# Interface edits in a minibinder against a Caulobacteraceae hemerythrin-like domain-containing protein

Target sequence: MDVRILKTQHGRIIRLASALGGTAAIMKTSDDAIRAREVMRALNTALTEHLAIEDGELYPVLMRSQDHSVRDLAQHYVEDMGALSGVWAHYFEEWSQARILTDRERFAAVTKGLIGALAHRVAREEDTLYPTMEAADALAVVPKRDGRPTS

Starting binder sequence: MKKSIEEEQKYLIKKVEYIEKNPKEYENLTEKSIKLLKKLKKALKKYLSEFIIQLLYIFLDILGIKV

Computed backbone of the complex, before any changes:
């Protein structure tokens, strides 16, 4: 599969996370809480779509690798993402618009932490998971190259 | 503080175990919240993960639990 689609989705996810963090950090009015909730809904949709592609296309390929190190890596990433998804779901459900207005300082603090974890995960996917996927595709697609036999 | 990642792992595991053993002190936690705490603890016991440590601190903060 082509990980460039996943990297494009990462760009949107990071922009939405930054918008959420900015709104949360300077929240003053009910309109700010409305905007924060709108960004949270957009981010929830973007994350759900992103995870569906990883679960449906990326992880099945890595889990079928003949290399047990690749399968182990994929399993750890799936477990980490399952944990992040669970924490995100609790956060999304807990911080209604009304709750955000009544507890703005806690909202800002927990939001900062969670978008940091999300950014950390995005970086790990681009630095490690996606290169591993690209290497797996290269072995499957190009068994003969100029001057180099493949095994 | 200069806790190693291993020391943070042990601390958080003990924190979740304390919550599990003291339900009266944590009556406001939903069954779903406790299940997620248990899942995060289990993941952290399975392998040392800086990411799971980060998530567990975040989730405790979401739940309003001081650490």
């Amino acid at each position: 599969m082509d990980v460039r689609i996943l990297k494009t989705q990462h760009g949107r996810i990071i922009r939405l996370a930054s918008a959420l963090g900015g709104t949360a950090a300077i929240m003053k009015t009910s309109d700010d809480a409305i905007r924060a909730r709108e960004v949270m809904r957009a981010l929830n949709t973007a994350l759900t779509e992103h995870l569906a592609i990883e679960d449906g296309e990326l992880y099945p390929v890595l889990m079928r690798s003949q290399d047990h190190s690749v399968r182990d890596l994929a399993q750890h990433y799936v477990e980490d993402m399952g944990a992040l998804s669970g924490v995100w779901a609790h956060y999304f459900e807990e911080w209604s618009q009304a709750r955000i207005l009544t507890d703005r300082e806690r909202f800002a603090a927990v939001t900062k932490g969670l978008i940091g974890a999300l950014a950390h995960r995005v970086a790990r996917e681009e630095d490690t998971l996606y290169p591993t996927m690209e290497a797996a595709d290269a072995l499957a697609v190009v068994p003969k190259r100029d001057g180099r036999p493949t095994s | 503080m200069k806790k190693s990642i291993e020391e943070e792992q042990k601390y958080l595991i003990k924190k979740v175990e304390y919550i599990e053993k003291n339900p009266k002190e944590y009556e406001n936690l939903t069954e779903k919240s406790i299940k997620l705490l248990k899942k995060l603890k289990k993941a952290l016991k399975k392998y040392l993960s800086e990411f799971i440590i980060q998530l567990l601190y975040i989730f405790l903060d979401i739940l309003g639990i001081k650490v």

The site lay mainly on target helices. A largely nonpolar surface, formed by A83, L84, G86, V87, V110, G113, L114 and A117, was bordered by residues such as E79, D80, H90, E93, E94 and R106. The binder met it chiefly through helices 2 and 3. The binder had 67 residues, so all higher numbers below belong to the target.

All structures and binding outcomes described here were computed, not measured. Each mutant was built from and compared with the parent sequence, meaning the top-ranked design at that point.

## Helix 3 and flanking positions

The first mutant was D61A+I62R, in binder helix 3. Both original residues had touched target V110 and hydrogen-bonded to R106 through their backbones, and I62 also lay against Y91. The mutant ranked level with the parent sequence and was not kept. R62 retained V110 and formed a salt bridge with E94, while A61 only grazed R106. The new ion pair may have offset the lost hydrogen bonds and Y91 contact.

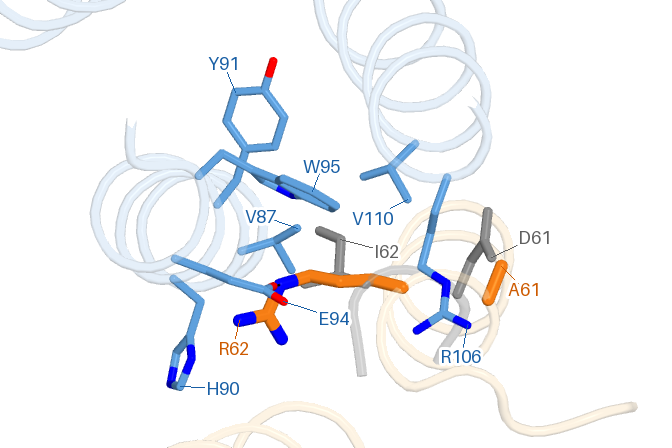
D61A+I62R near target Y91, E94, R106 and V110, with old side chains in gray, new ones in orange and target residues in blue. The close-ups each come from a single predicted structure, whose polar contacts are dashed; a bond that most other predictions lack is treated as absent in the text.

T30Y+F51N changed a loop residue that had skimmed target H90 and a helix 3 residue set against D80, L84, A117 and R121. Predicted affinity was far lower. Y30 found no stable contact, and N51 replaced the ring's packing with hydrogen bonds to D80 and H120. Losing nonpolar bulk at 51 was a plausible cause, although neither edit was tested alone.

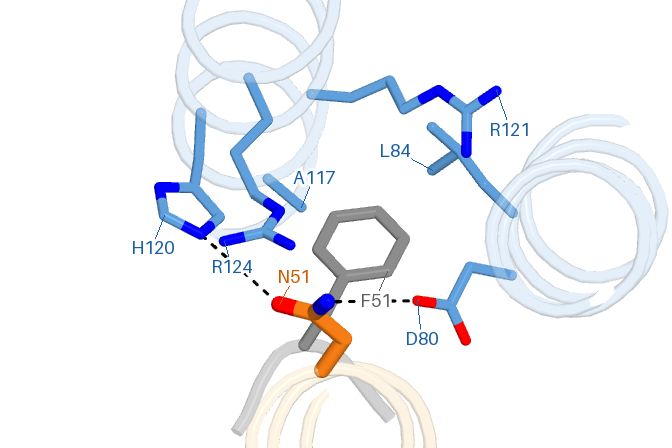
F51N among target D80, L84, A117, H120 and R121.

In K39L+L63I, the original residues had been marginal, with K39 of helix 2 brushing target G82 and L63 of helix 3 brushing R106. The predicted effect was neutral. L39 rested against A83, I63 remained peripheral, and binder S33 gained a hydrogen bond to H90. These additions at the edge apparently counted for little.

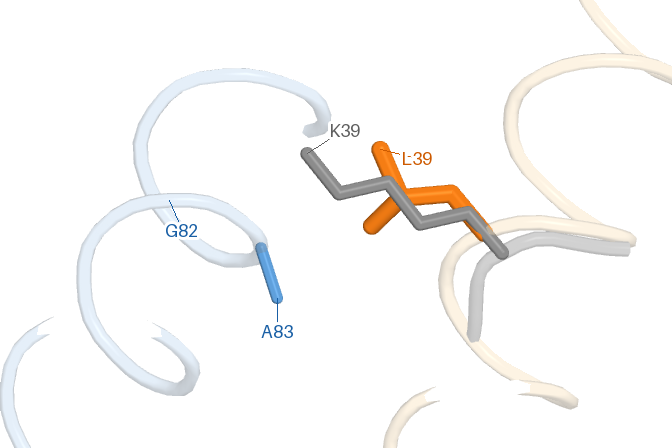
K39L beside target G82 and A83.

## The central face and its polar rim

L36Y replaced a helix 2 leucine that lay over target G86, V87 and H90. The ranking held steady. Y36 kept those contacts and hydrogen-bonded to the backbone of A83. There was room for a ring, but the new bond may only have repaid the cost of taking the hydroxyl out of water.

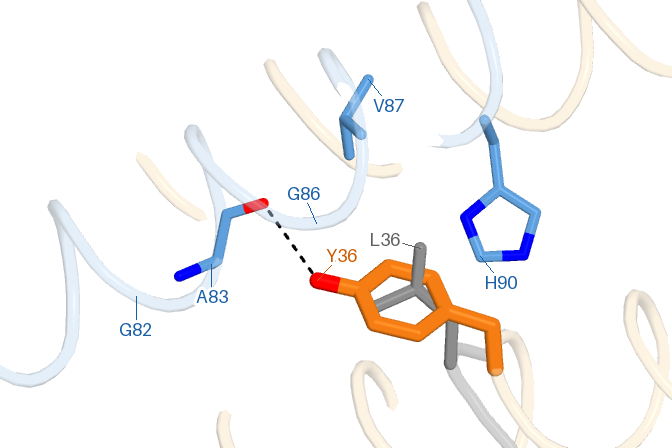
L36Y with target A83, G86, V87 and H90.

L36S+L55K altered the same leucine together with L55 of helix 3, which had covered target A83 and L84. This pair was computed to be strongly unfavorable. No reliable binding arrangement emerged, so new contacts could not be assigned. A small polar residue and a charged one probably suited this nonpolar patch poorly, but their shares of the loss were unknown.

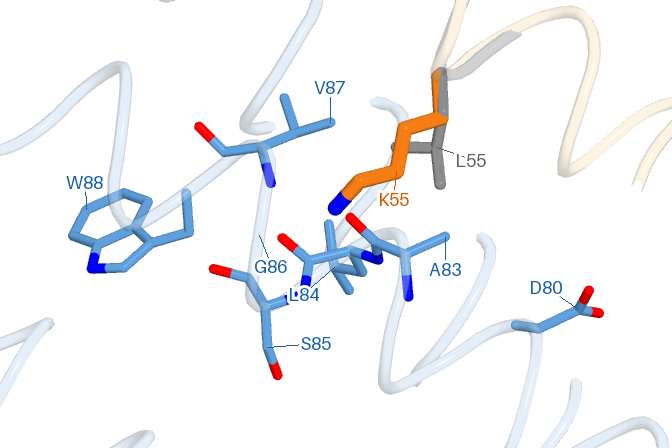
L55K near target A83, L84 and V87, with the mutant laid onto the parent's pose.

I52K put a positive charge in helix 3 where isoleucine had touched target D80. Predicted affinity was essentially unchanged. K52 formed a salt bridge with E79, which may have been worth little because water competes well for charges at an interface rim.

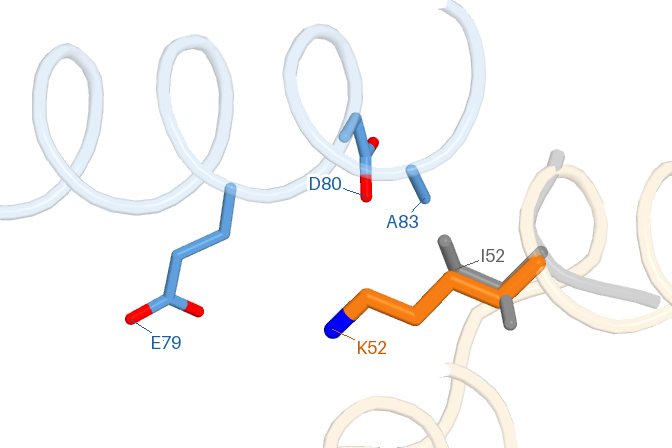
I52K near target E79, D80 and A83.

Binder K32, in helix 2, had made only faint contact with target H90. With K32R, the design ranked about as before. The arginine reached E93 and formed a salt bridge, probably another exposed pairing with little net value.

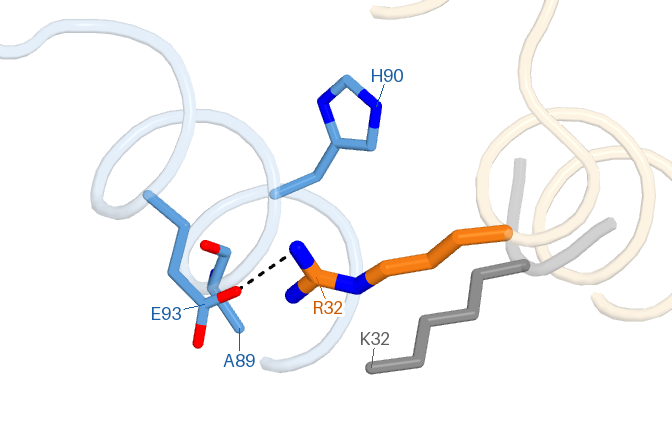
K32R beside target H90 and E93.

F59Y added a hydroxyl to a helix 3 ring that sat against target V87 and H90. The predicted effect was negligible. Y59 preserved both contacts and hydrogen-bonded to H90, while binder D61 lost touch with V110. The ring, common to both residues, seemed to matter more than the extra bond.

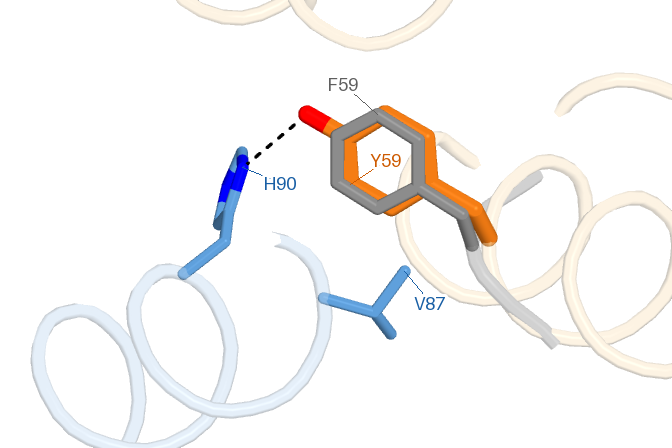
F59Y with target V87 and H90.

## Side chains along the paired helices

F51Y+I58M changed two helix 3 residues: F51, which contacted target D80, L84, A117 and R121, and I58, which lay over G113 and L114. The mutant ranked far worse. Y51 kept D80 and L84 but traded A117 and R121 for H120, while M58 retained the isoleucine's partners. Binder Q54 lost A117 and D61 lost V110, suggesting that the helix sat less snugly, though the responsible edit was unclear.

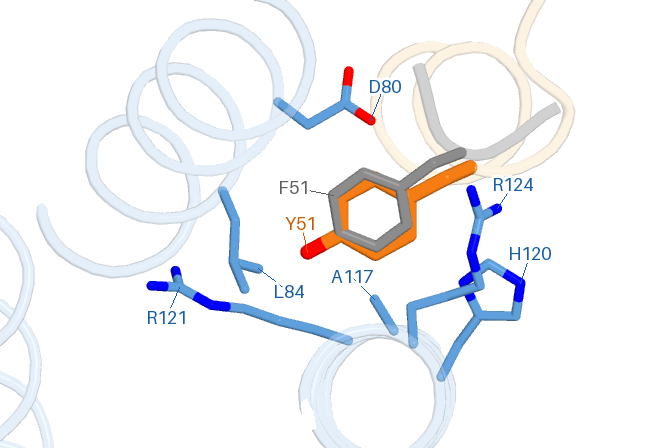
F51Y among target D80, L84, A117, H120 and R121.

L36F returned to the leucine over target G86, V87 and H90. Predicted affinity was higher, and this mutant became the parent sequence. F36 kept those partners and added A83, while binder L55 reached V87 and I62 reached E94. Because glycine has no side chain, G86 probably left a shallow surface that a flat ring covered well. Unlike tyrosine, phenylalanine did so with no hydroxyl to desolvate.

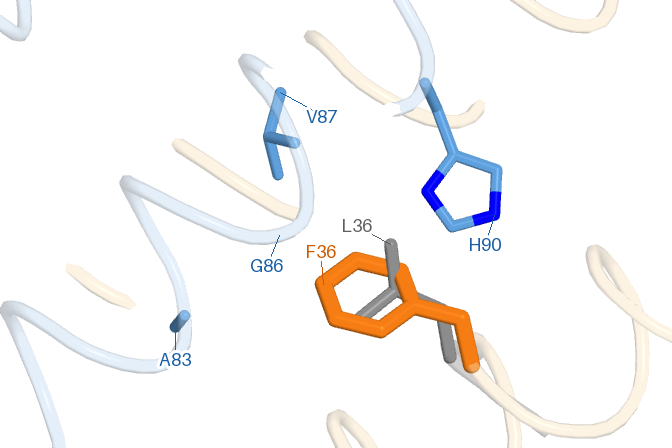
L36F with target A83, G86, V87 and H90.

D61G+G64K was made on the F36 background. D61 had touched target V110 and bonded to R106 through its backbone, and G64, in the loop after helix 3, had only grazed R106. The predicted effect was positive, and both edits joined the parent sequence. G61 kept the backbone bond and K64 lay along R106, although binder Y47 and S49 lost hydrogen bonds to the H76 backbone and D80, and F59 lost V87. Contact from the long lysine chain may have helped, as may the more positive charge near target D103, but the two edits were not separated.

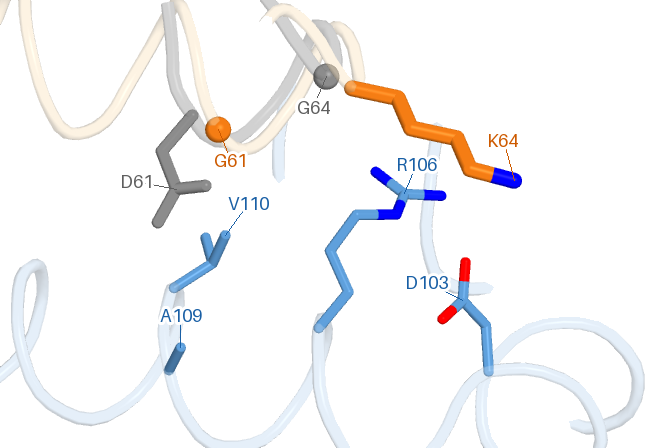
D61G+G64K near target D103, R106 and V110.

In the new parent sequence, I52 only skimmed target D80 and A83. I52L was computed to be neutral. Leucine made the same faint contacts, and binder F59 regained V87. Side-chain branching apparently mattered little this far from the center.

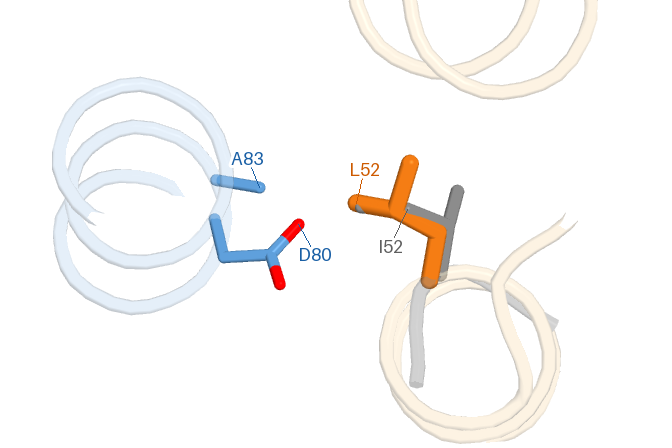
I52L beside target D80 and A83.

I52E placed an acid at the same lightly engaged position. This left the ranking about where it was. E52 sat near the like charge of target D80, and binder I62 picked up H90. With lysine, leucine and glutamate all tolerated, position 52 was probably exposed enough for water to screen a charge.

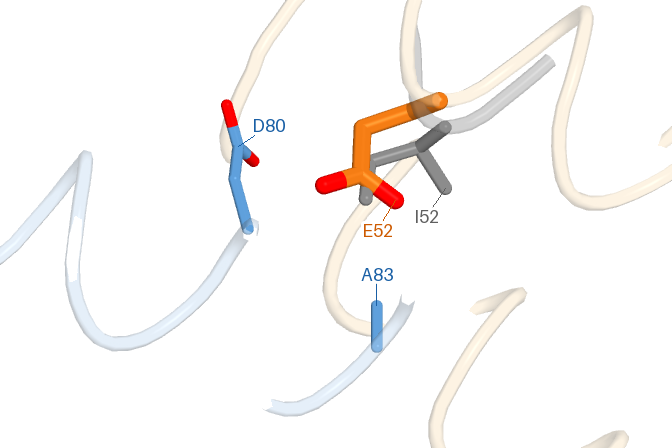
I52E beside target D80 and A83.

## Loop and helix positions around the site

N28Y enlarged a loop residue that had fleeting contacts with target E94, R99 and R106. No clear change in affinity was predicted. Y28 had no lasting partner, and binder Y47 lost its packing against E79. The loop position appeared to contribute little with either residue.

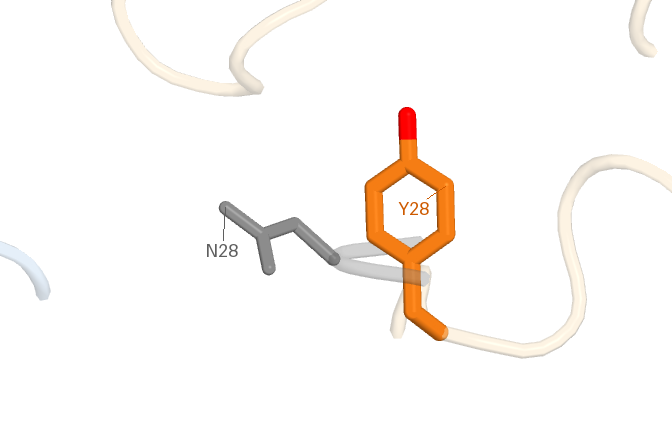
N28Y, with the parent binder laid onto the new pose and no target residue close enough to be drawn.

F51L removed the ring that lay against target D80, L84, A117 and R121. The mutant ranked alongside the parent sequence. L51 held D80 and A117 but not L84 or R121, and binder S49 recovered its hydrogen bond to D80. A sizeable nonpolar side chain therefore seemed sufficient here, even without aromaticity.

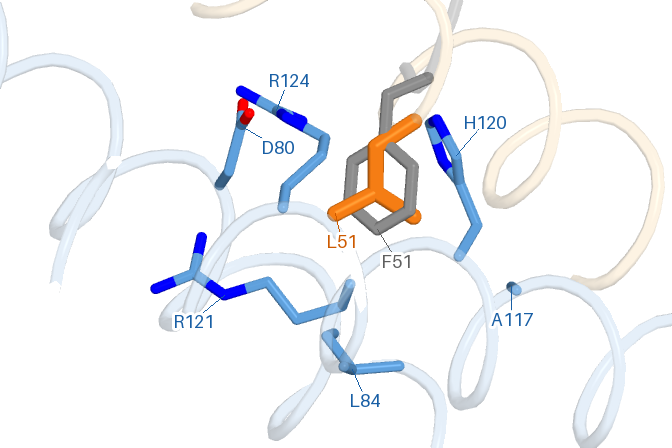
F51L among target D80, L84, A117 and R121.

By this stage, binder K32 rested against target H90 and formed a salt bridge with E93. K32L had no appreciable predicted effect. Leucine gave up the bridge and only brushed H90, and Y47 lost its packing against E79. Together with the arginine result, this suggested that pairing with E93 was dispensable.

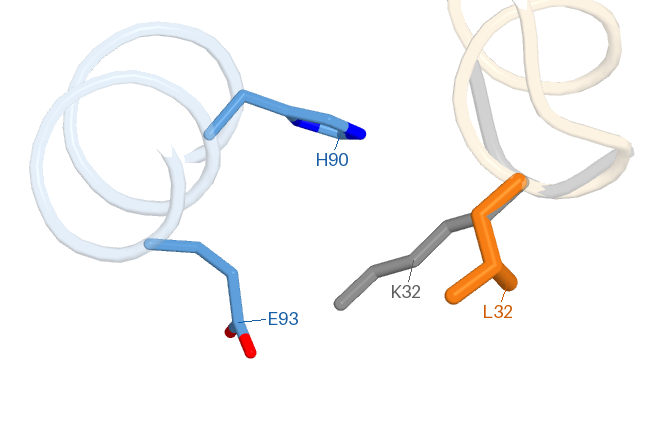
K32L beside target H90 and E93.

S33A removed the hydroxyl from a helix 2 residue at the fringe of target H90. Predicted affinity stayed much the same. Alanine was equally marginal, so the hydroxyl had probably contributed little.

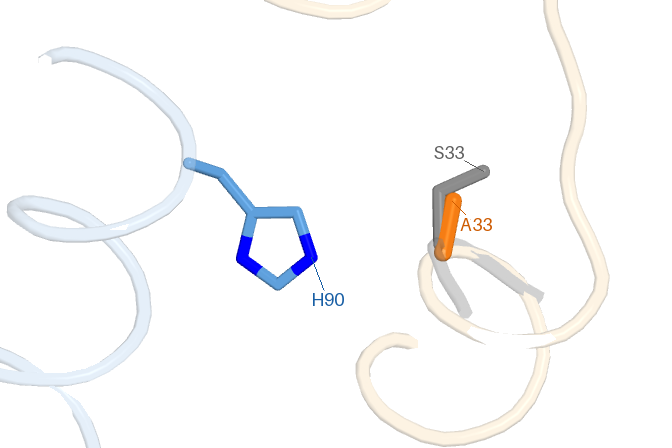
S33A beside target H90.

F51Y was then made alone, again replacing the ring against target D80, L84, A117 and R121. It was computed to be neither favorable nor unfavorable. Y51 exchanged L84 for H120 and hydrogen-bonded to the A117 backbone, while binder F59 regained V87. This tolerance pointed to I58M, or to the combination, as the source of the earlier large loss, although the parent sequence had changed in between.

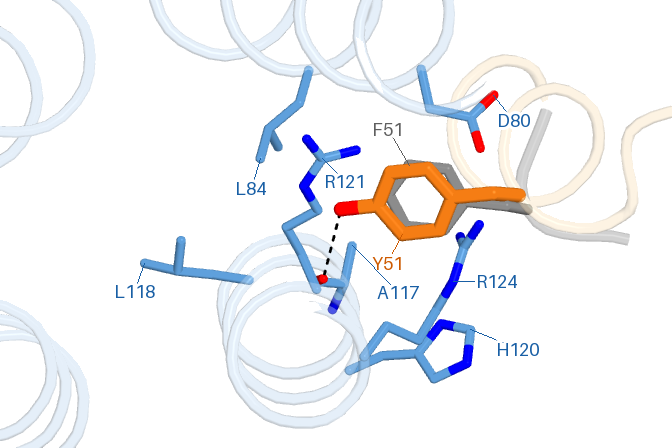
F51Y among target D80, L84, A117, H120 and R121.

K64E reversed the charge of the loop residue lying along target R106. The mutant ranked worse and was not kept. E64 maintained that contact and even formed a salt bridge with R106, but it sat close to D103, and binder G61 lost its backbone bond to R106. Repulsion from D103 and the lost bond probably outweighed the new ion pair.

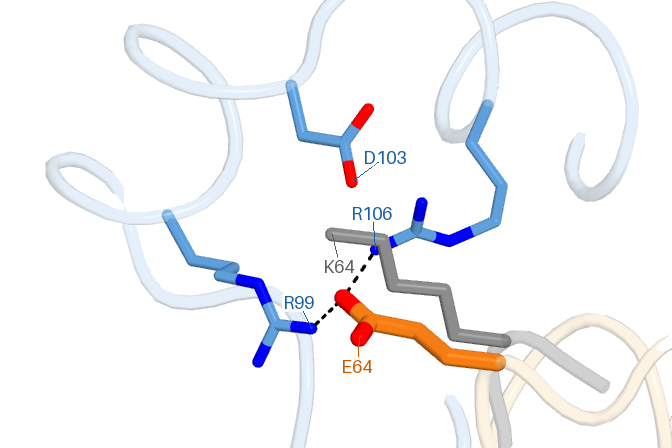
K64E near target R99, D103 and R106.

## What the target wants from a binder

The best design carried L36F+D61G+G64K. It ranked far better than the starting binder, and its interface was predicted with confidence.

Final binder sequence: MKKSIEEEQKYLIKKVEYIEKNPKEYENLTEKSIKFLKKLKKALKKYLSEFIIQLLYIFLGILKIKV

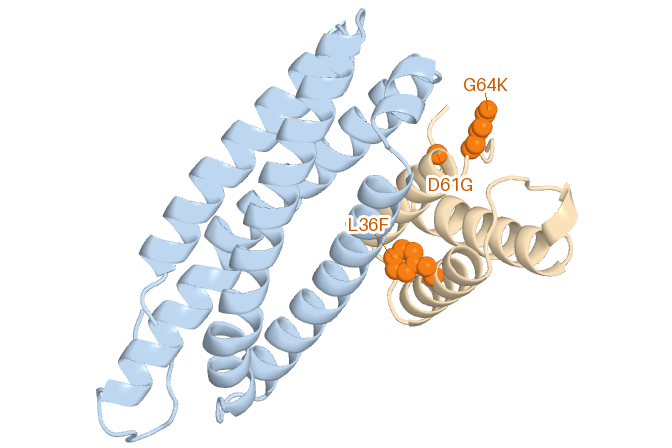
The whole final complex, with the target in pale blue, the binder in pale orange and side chains that differ from the start as orange spheres.

The predictions favored a nonpolar center built from binder F36, L40, F51, L55, I58, F59 and I62. Phenylalanine at 36, spanning target A83, G86, V87 and H90, was the only single edit to raise predicted affinity. Position 51 accepted phenylalanine, leucine or tyrosine against D80 and A117, and 59 accepted either aromatic residue tried against H90. Leucine at 55 and isoleucine at 58 were safest left in place. Small polar or charged residues at 36, 51 and 55, and methionine at 58, appeared only in strongly unfavorable pairs, so they warranted caution without being individually at fault.

Around target R106, the predictions favored glycine at 61 together with lysine at 64, retaining the backbone hydrogen bonds from 61 and 62. They disfavored an acid at 64, near D103. At the other end, binder K46 and Y47 engaged E79 but were never varied. Rim positions 28, 32, 33 and 52 tolerated every substitution tried, and an added salt bridge or hydrogen bond was not by itself enough to raise predicted affinity.